Our target is CutA, a divalent-cation tolerance protein from Leeia. The surface our nanobody covers runs from a set of strands, across neighbouring loops, to the end of a helix, and it mixes aromatic rings with many glutamates. Every structure and every verdict on binding here comes from computation, not measurement.

The target: MTNSNQIYMVWTNWPEDYDLTSLAHTLLKEKLVACINCFAPVTSYYEWEGRLESAKEIPVLMKTSMDRYPALQAKIIELHPYELPEILAVSTSDGLPAYCQWVENSVANT

The starting nanobody: QVQLVESGGGLVQAGDSLRLSCAASGRTFGSFAIAWFRQAPGKEREFVAAIIPFKPRTYYADSVRGRFTISKDNAKNTVNLRMNSLKSEDTAIYYCAAKEASRGLFQRNEEYYRYWGQGTQVTVSS

Predicted structure:
């Protein structure tokens, strides 16, 4: 029985016009994610050092296991062009058992 | 508050090496991006090198790439600039500067750096 707490949904935002195909291939090849979804561009608004800023970004959703998340985070930090990249993980509370098992198998590093 | 103190400047000959150090004091050394800028007499201050927090990602001006190396010493709370193969064109006052890491792309423009040291003179004679 696959524990839903073992599956993580991981979000980052990638700068528009930066290569996401290379990121996706690297993460899949290294079994850090089972899949990666690159969304349509969004406009992000935020404040930094008292300045209102905005940027065009690509939201990126990844599915991985709890056990693989630390390695995934480290790889994103390595490859991400931002100084302080957004990396947030959400543990799932439930899921289709066969899908959860597929995610676990996809990122099993043995 | 972040305070920055540069050291290691001096007079050297072309071809020599020199190591600059930037000692940072404050609560969040590991959360700040640290950069070196330099200003030659009569010139605008220019970006030299930077290291961002969380991992050793480094950036260099084209004029120093391959000759200069920026590194971080977490035990001493210092950022070092090793300058090899020095040229007379490297003569300048070298400034250490700090800013909070940007949530976006790397920022090399000096206007984004909030904290500055007093500078250290590097003179390269031919």
């Amino acid at each position: 029985m696959t524990n839903s707490n073992q599956i993580y949904m991981v979000w980052t935002n990638w700068p528009e016009d930066y290569d996401l195909t290379s990121l996706a291939h690297t993460l899949l090849k290294e079994k850090l994610v089972a899949c990666i979804n690159c969304f349509a561009p969004v406009t992000s608004y935020y404040e930094w050092e008292g300045r209102l800023e905005s940027a065009k970004e690509i939201p990126v959703l990844m599915k991985t296991s709890m056990d693989r998340y630390p390695a995934l985070q480290a790889k994103i930090i390595e490859l991400h062009p931002y100084e302080l990249p957004e990396i947030l993980a959400v543990s799932t509370s439930d899921g289709l058992p066969a899908y959860c098992q597929w995610v676990e198998n996809s990122v099993a590093n043995t | 508050q972040v305070q920055l103190v540069e050291s290691g400047g001096g007079l050297v000959q072309a071809g020599d090496s020199l190591r600059l150090s930037c000692a940072a004091s404050g609560r969040t050394f590991g959360s700040f991006a640290i950069a070196w800028f330099r200003q030659a007499p009569g010139k605008e201050r220019e970006f030299v090198a930077a290291i961002i927090p969380f991992k050793p990602r480094t950036y260099y001006a084209d004029s120093v790439r391959g000759r200069f190396t920026i590194s971080k010493d977490n035990a001493k709370n210092t950022v070092n600039l090793r300058m090899n193969s020095l040229k007379s064109e490297d003569t300048a006052i070298y400034y250490c500067a700090a800013k909070e890491a940007s949530r976006g792309l790397f920022q090399r423009n000096e206007e984004y750096y909030r904290y500055w040291g007093q500078g250290t003179q590097v003179t390269v004679s031919s």

Numbering runs sequentially along each chain, without an antibody scheme. The binder's CDR3 lies across the target's Tyr46, Trp48 and Glu83, while CDR2 reaches the helix end at Ile77 and Glu78. Every swap is in the binder, and each variant is built on the best design so far, the incumbent.

## Positions 99 and 112

We begin with Lys99→Tyr/Tyr112→Asn. Both original residues rest against the target's Trp48, and the lysine forms a salt bridge with its Glu83. With these swaps in place, predicted binding falls sharply. No reliable pose emerges. Losing the charge or the aromatic packing could be responsible, and we keep the starting design.

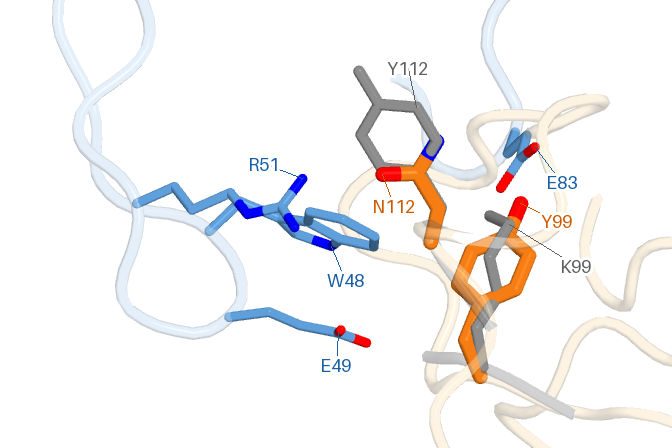
Lys99→Tyr/Tyr112→Asn laid onto the earlier pose near Trp48 and Glu83, with old side chains gray, new ones orange and target residues blue. Each close-up shows one of several predicted models, with close polar atoms joined by dashes; the discussion ignores those that don't recur across predictions.

## Positions 52 and 105

In Ile52→Ser/Leu105→Tyr, the isoleucine starts against the target's Glu83, and the leucine among its Pro15, Tyr18, Pro81 and Tyr82. Predicted affinity stands about level with the incumbent's. Serine still touches Glu83, and tyrosine trades Tyr18 for a hydrogen bond to the target's Asp17. Gains and losses may cancel, and neither swap is retained.

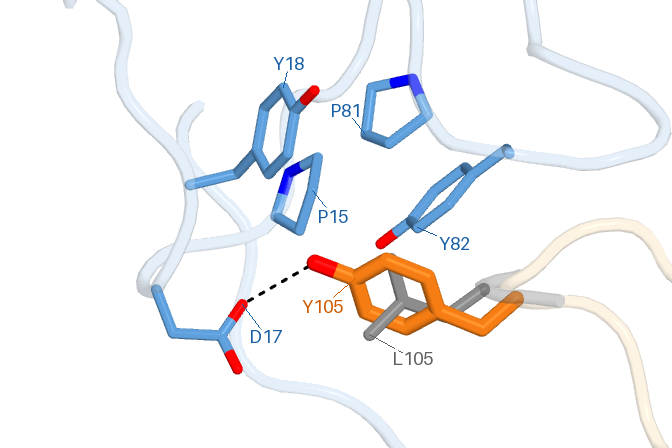
Leu105→Tyr among the target's Pro15, Asp17, Tyr18, Pro81 and Tyr82.

## Positions 59 and 103

Next comes Tyr59→Phe/Arg103→Trp. Tyr59 only grazes the target's Pro81, while Arg103 lies on its Tyr46 and pairs with its Glu57 and Glu86. The binder is expected to bind far less tightly, and it has no dependable pose. I suspect the tryptophan, which cannot answer those negative charges.

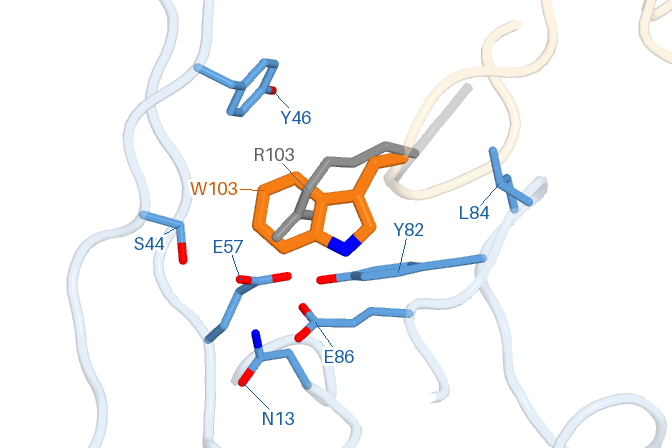
Arg103→Trp near the target's Tyr46, Glu57 and Glu86.

## Positions 103 and 105

Arg103→Lys/Leu105→Thr alters that same arginine, along with the leucine in the target's proline and tyrosine patch. The prediction marks this variant as affinity-lowering. Lysine keeps Tyr46 but neither salt bridge, and threonine loses Pro15. Charge alone may not suffice at 103, where arginine offers more reach and a broader hydrogen-bonding head.

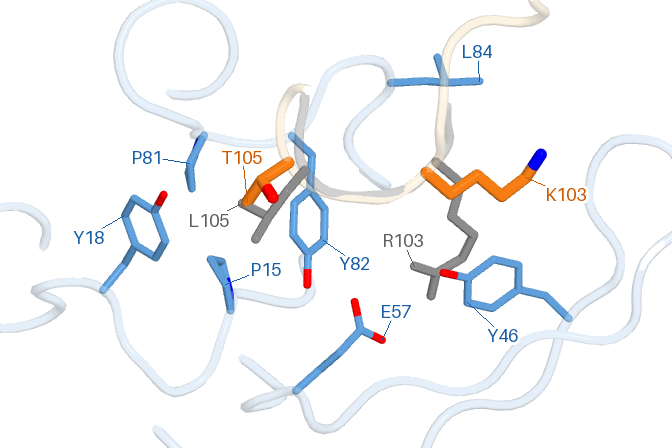
Arg103→Lys/Leu105→Thr with the target's Pro15, Tyr46, Glu57 and Tyr82.

## Positions 32 and 101

Now consider Phe32→Leu/Ala101→Pro. Phe32, in CDR1, has no lasting target contact, and Ala101 hydrogen-bonds through its backbone to the target's Trp48. Computed affinity turns out higher, giving us a new incumbent. Proline keeps that bond and adds packing against the target's Glu83 and Leu84. It may also stiffen CDR3, though Leu32 could be helping indirectly.

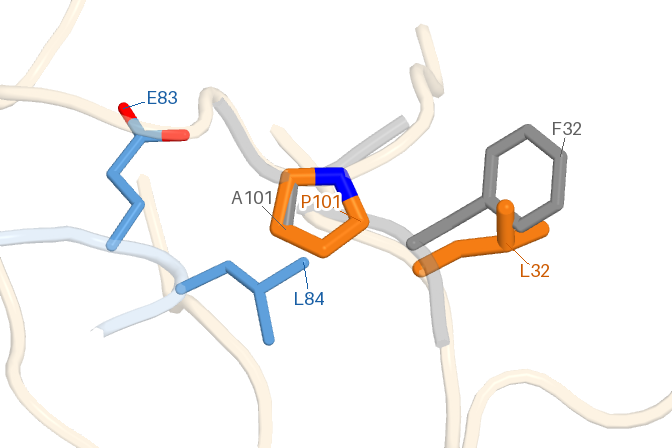
Phe32→Leu/Ala101→Pro, with the target's Glu83 and Leu84.

## Positions 54 and 99

In Phe54→Ile/Lys99→Arg, the phenylalanine leans on the target's Leu84, and the lysine now contacts only its Glu83. With this pair in place, modelled binding rises, and both swaps go forward. Isoleucine still meets Leu84, while arginine keeps the salt bridge and lies against Trp48. The binder's Glu100, Ser102 and Gln107 also gain contacts with that tryptophan, suggesting that the loop settles more closely around it.

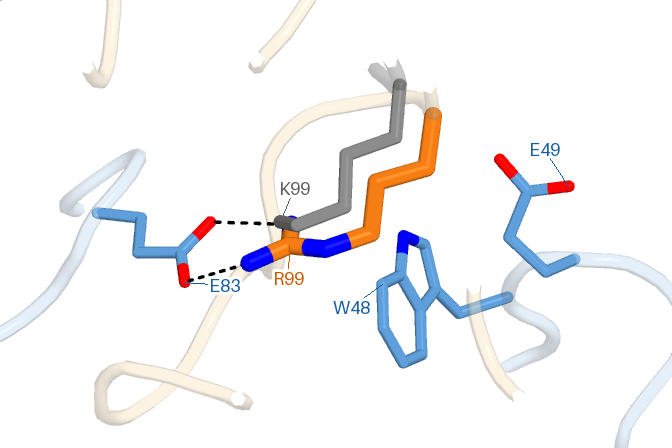
Lys99→Arg beside the target's Trp48, Glu49 and Glu83.

## Positions 102 and 107

Ser102→Pro/Gln107→Arg changes two residues that each touch the target's Trp48 and bond through backbone to its Glu83. Predicted affinity stands roughly level with the incumbent's, so we carry neither forward. Proline, lacking an amide hydrogen, gives up its Glu83 bond, while arginine adds a salt bridge to the target's Glu53. One may offset the other.

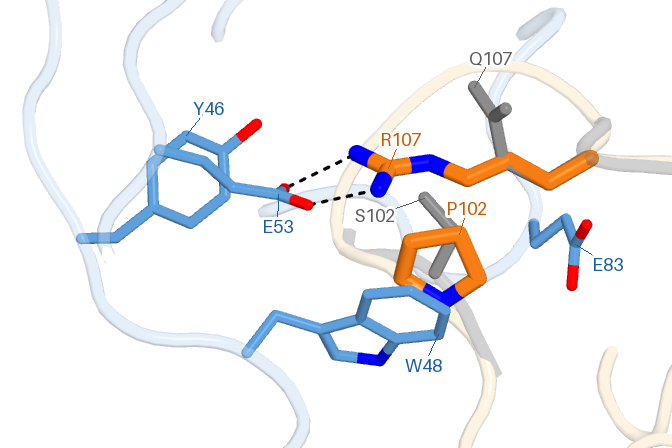
Ser102→Pro/Gln107→Arg around the target's Trp48, Glu53 and Glu83.

## Positions 102 and 103

Ser102→Pro/Arg103→Pro replaces the same serine, plus the arginine bridging the target's Glu57 and Glu86. The binder is expected to bind less tightly. Both bridges vanish, as do the backbone bonds from 102 to Glu83 and from 101 to Trp48. Since Pro102 was tolerated alongside Arg107, position 103 is the likelier cause.

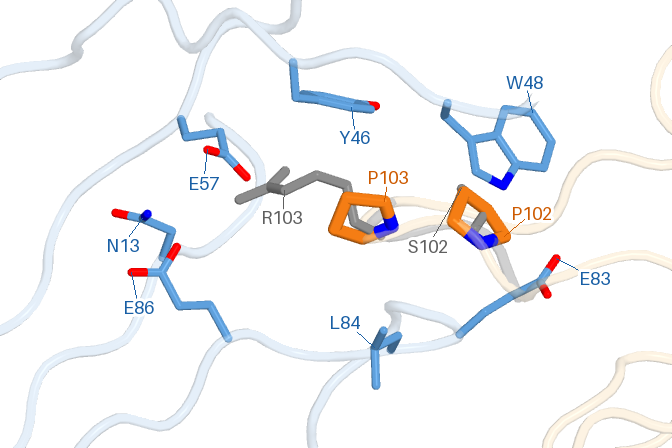
Ser102→Pro/Arg103→Pro near the target's Tyr46, Glu57, Glu83 and Glu86.

## Positions 99 and 106

Take Arg99→Asp/Phe106→Met. Arg99 engages the target's Trp48 and Glu83, and Phe106 merely brushes that glutamate. The variant is predicted to be strongly affinity-lowering, and no credible pose is found. Aspartate would put a negative charge beside Glu83, plausibly turning attraction into repulsion.

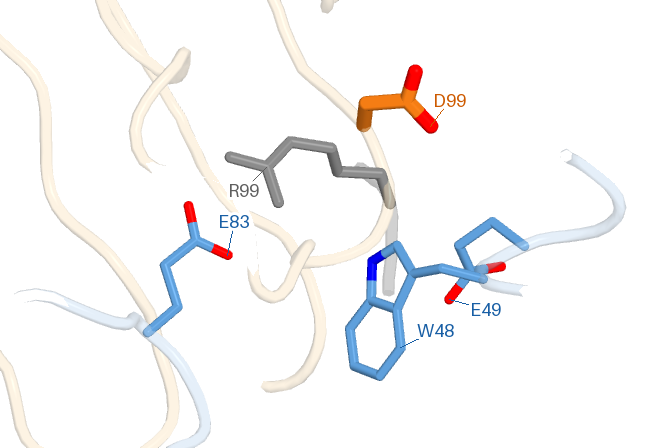
Arg99→Asp by the target's Trp48, Glu49 and Glu83.

## Positions 102 and 106

In Ser102→His/Phe106→Tyr, the serine touches the target's Trp48 and Glu83 and shares a backbone bond with its Leu84; the phenylalanine hardly reaches Glu83. Predicted affinity turns out higher, and this becomes the incumbent. Histidine preserves all of serine's contacts and adds a hydrogen bond to the target's Glu53. Tyr106 stays peripheral, so histidine is the likelier contributor, though the two are not separated.

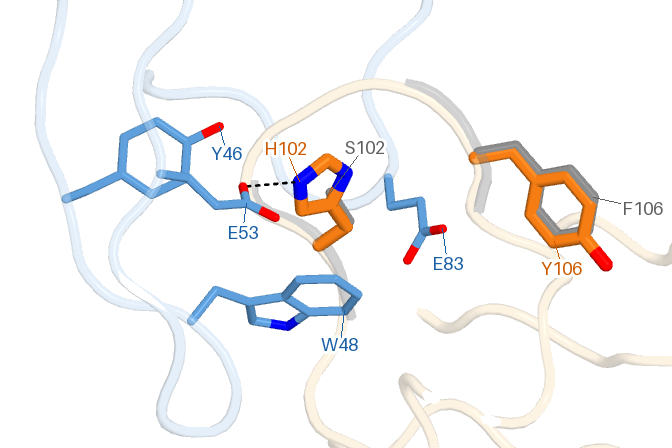
Ser102→His/Phe106→Tyr with the target's Trp48, Glu53 and Glu83.

## Positions 105 and 114

Leu105→Ile/Arg114→Tyr changes a leucine resting on the target's Tyr18, Pro81 and Tyr82, and an arginine paired with its Glu49. With these swaps, predicted binding falls. Isoleucine keeps the patch and adds Pro15, while tyrosine packs against Glu49 and bonds to its backbone. The lost salt bridge may matter more than these additions.

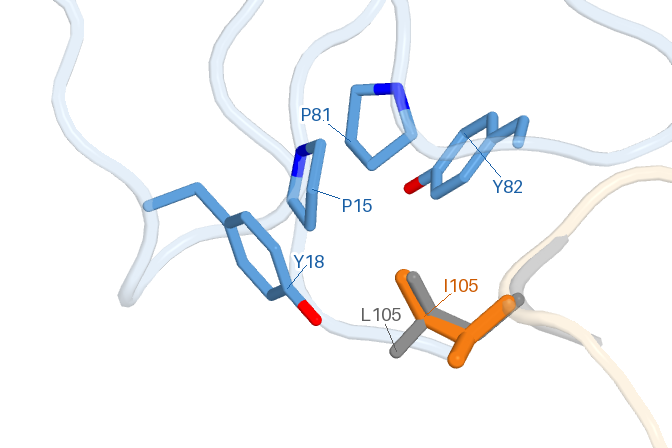
Leu105→Ile among the target's Pro15, Tyr18, Pro81 and Tyr82.

## Positions 100 and 106

We turn to Glu100→Gly/Tyr106→Arg. Glu100 makes backbone bonds to the target's Trp48 and Glu49 and packs against the latter, while Tyr106 skims its Glu83. Modelled affinity stands far below the incumbent's. Arginine gains a salt bridge to Glu53 and a backbone bond to Glu83, but glycine keeps only the Glu49 bond. The binder's His102 and Gln107 also shed packing, so perhaps glycine loosens the loop.

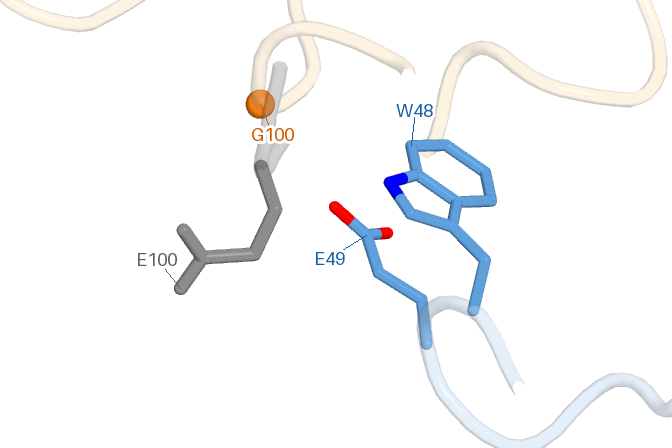
Glu100→Gly beside the target's Trp48 and Glu49.

## Positions 101 and 103

In Pro101→Asp/Arg103→Asn, the proline contacts the target's Trp48 and Leu84, and the arginine its Tyr46, Glu57 and Glu86. The binder is expected to bind much less tightly, and its placement becomes uncertain. Adding an acid while removing a base probably suits this acidic surface poorly.

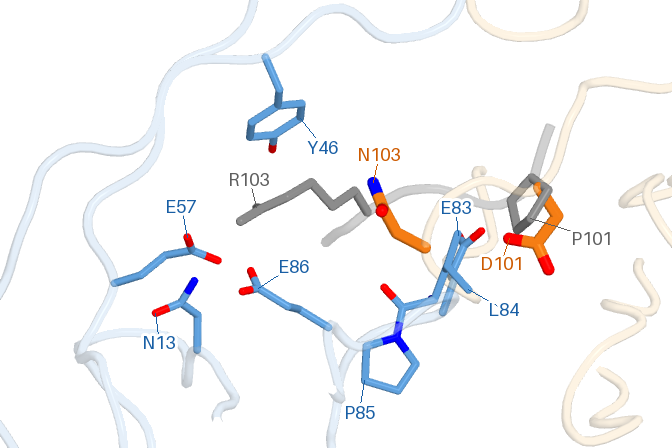
Pro101→Asp/Arg103→Asn laid onto the earlier pose near the target's Glu57, Leu84 and Glu86.

## Positions 99 and 102

Arg99→Tyr/His102→Pro replaces two partners of the target's Trp48 and Glu83, with the histidine also bonding to its Glu53. The prediction classes this variant as strongly affinity-lowering, with no trustworthy pose. Proline cannot reach Glu53, but it has been tolerated here before, which points more toward the lost charge at 99.

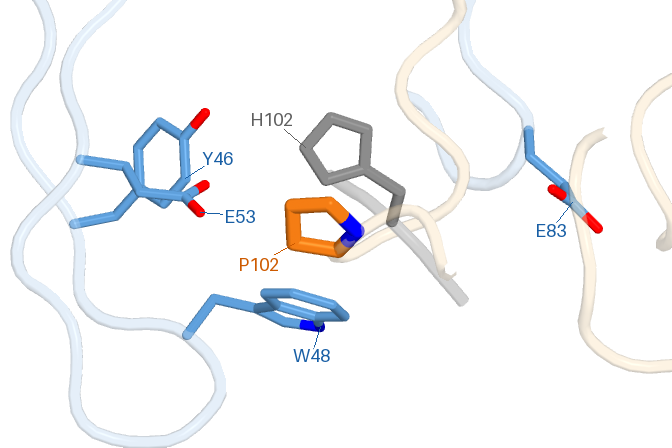
His102→Pro near the target's Trp48, Glu53 and Glu83.

## Positions 101 and 111

With Pro101→Tyr/Glu111→Ser, we change the proline beside the target's Trp48 and Leu84, and a glutamate in faint contact with its Arg51. Computed affinity turns out far lower. There is no convincing pose to inspect, but a site that accepts alanine and proline may lack room for tyrosine.

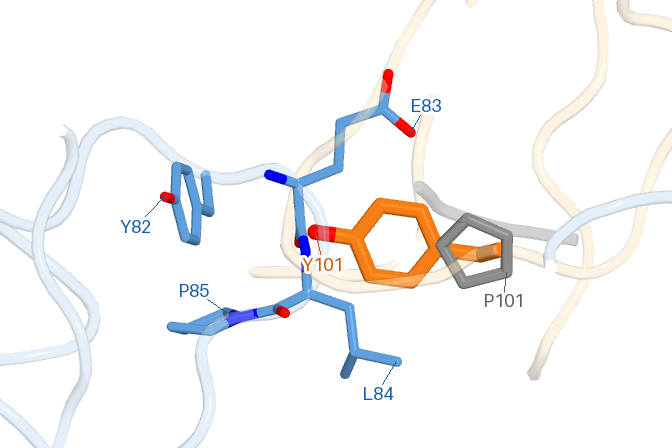
Pro101→Tyr laid onto the earlier pose near the target's Glu83 and Leu84.

## Positions 99 and 107

Arg99→Asn/Gln107→Pro alters two residues that touch the target's Trp48 and hold its Glu83, one by salt bridge and one by backbone bond. With both swaps in place, predicted binding drops steeply, and the pose is unresolved. Asparagine lacks the charge and proline could distort the backbone, so either may be responsible.

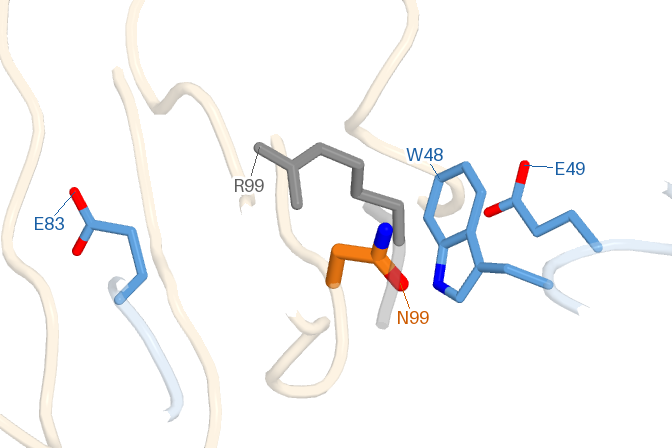
Arg99→Asn by the target's Trp48, Glu49 and Glu83.

## Positions 52 and 102

In Ile52→Tyr/His102→Trp, both original residues touch the target's Glu83, and the histidine also engages its Trp48, Glu53 and Leu84. Predicted affinity stands far below the incumbent's. Tyr52 still meets Glu83, and tryptophan adds packing on Tyr46 and Glu53 but loses the hydrogen bond to Glu53. The binder's Arg99 comes off Trp48 and Glu100 loses both backbone bonds, suggesting that extra bulk displaces the loop.

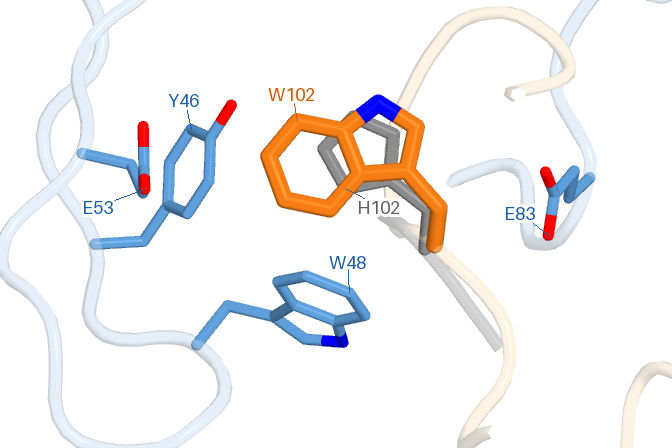
His102→Trp among the target's Tyr46, Trp48, Glu53 and Glu83.

## What this surface asks for

The best design carries Phe32→Leu/Phe54→Ile/Lys99→Arg/Ala101→Pro/Ser102→His/Phe106→Tyr. It has a confidently modelled interface and is predicted to bind far better than the start.

Its sequence: QVQLVESGGGLVQAGDSLRLSCAASGRTFGSLAIAWFRQAPGKEREFVAAIIPIKPRTYYADSVRGRFTISKDNAKNTVNLRMNSLKSEDTAIYYCAAREPHRGLYQRNEEYYRYWGQGTQVTVSS

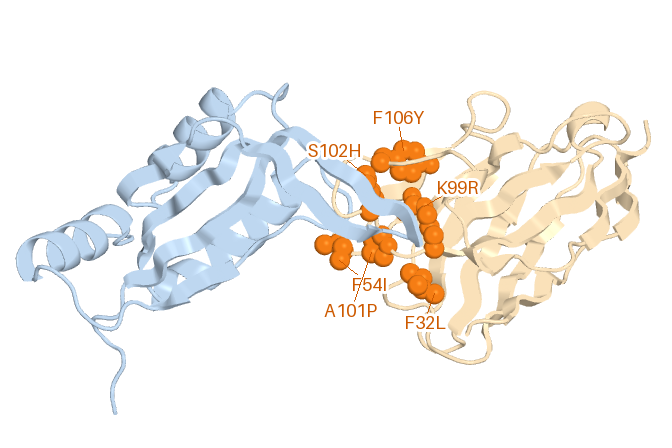
The final complex, with the target pale blue, the binder pale orange and the changed side chains as orange spheres.

Because the swaps came in pairs, each lesson about a single position is an inference. The predictions favor a CDR3 that fits closely around the target's Trp48 and Glu83, with arginines facing the acids: binder position 99 for Glu83, 103 for Glu57 and Glu86, and probably 114 for Glu49.

Within that loop, they favor a compact proline at 101, histidine at 102 to reach the target's Glu53, and leucine at 105 for its proline and tyrosine patch, where tyrosine also seems tolerated. The backbone bonds from binder positions 100 to 104 look worth preserving. In CDR2, the favored design sets isoleucines at 52 and 54 against the target's Glu83 and Leu84, while Lys55 and Arg57 bond to target backbone around the helix end.

The predictions argue against losing the positive charge at 99, replacing Arg103, adding acids at 99 or 101, putting glycine at 100, or crowding 101 and 102 with large rings. They favor a new contact most when the loop's existing hold survives it.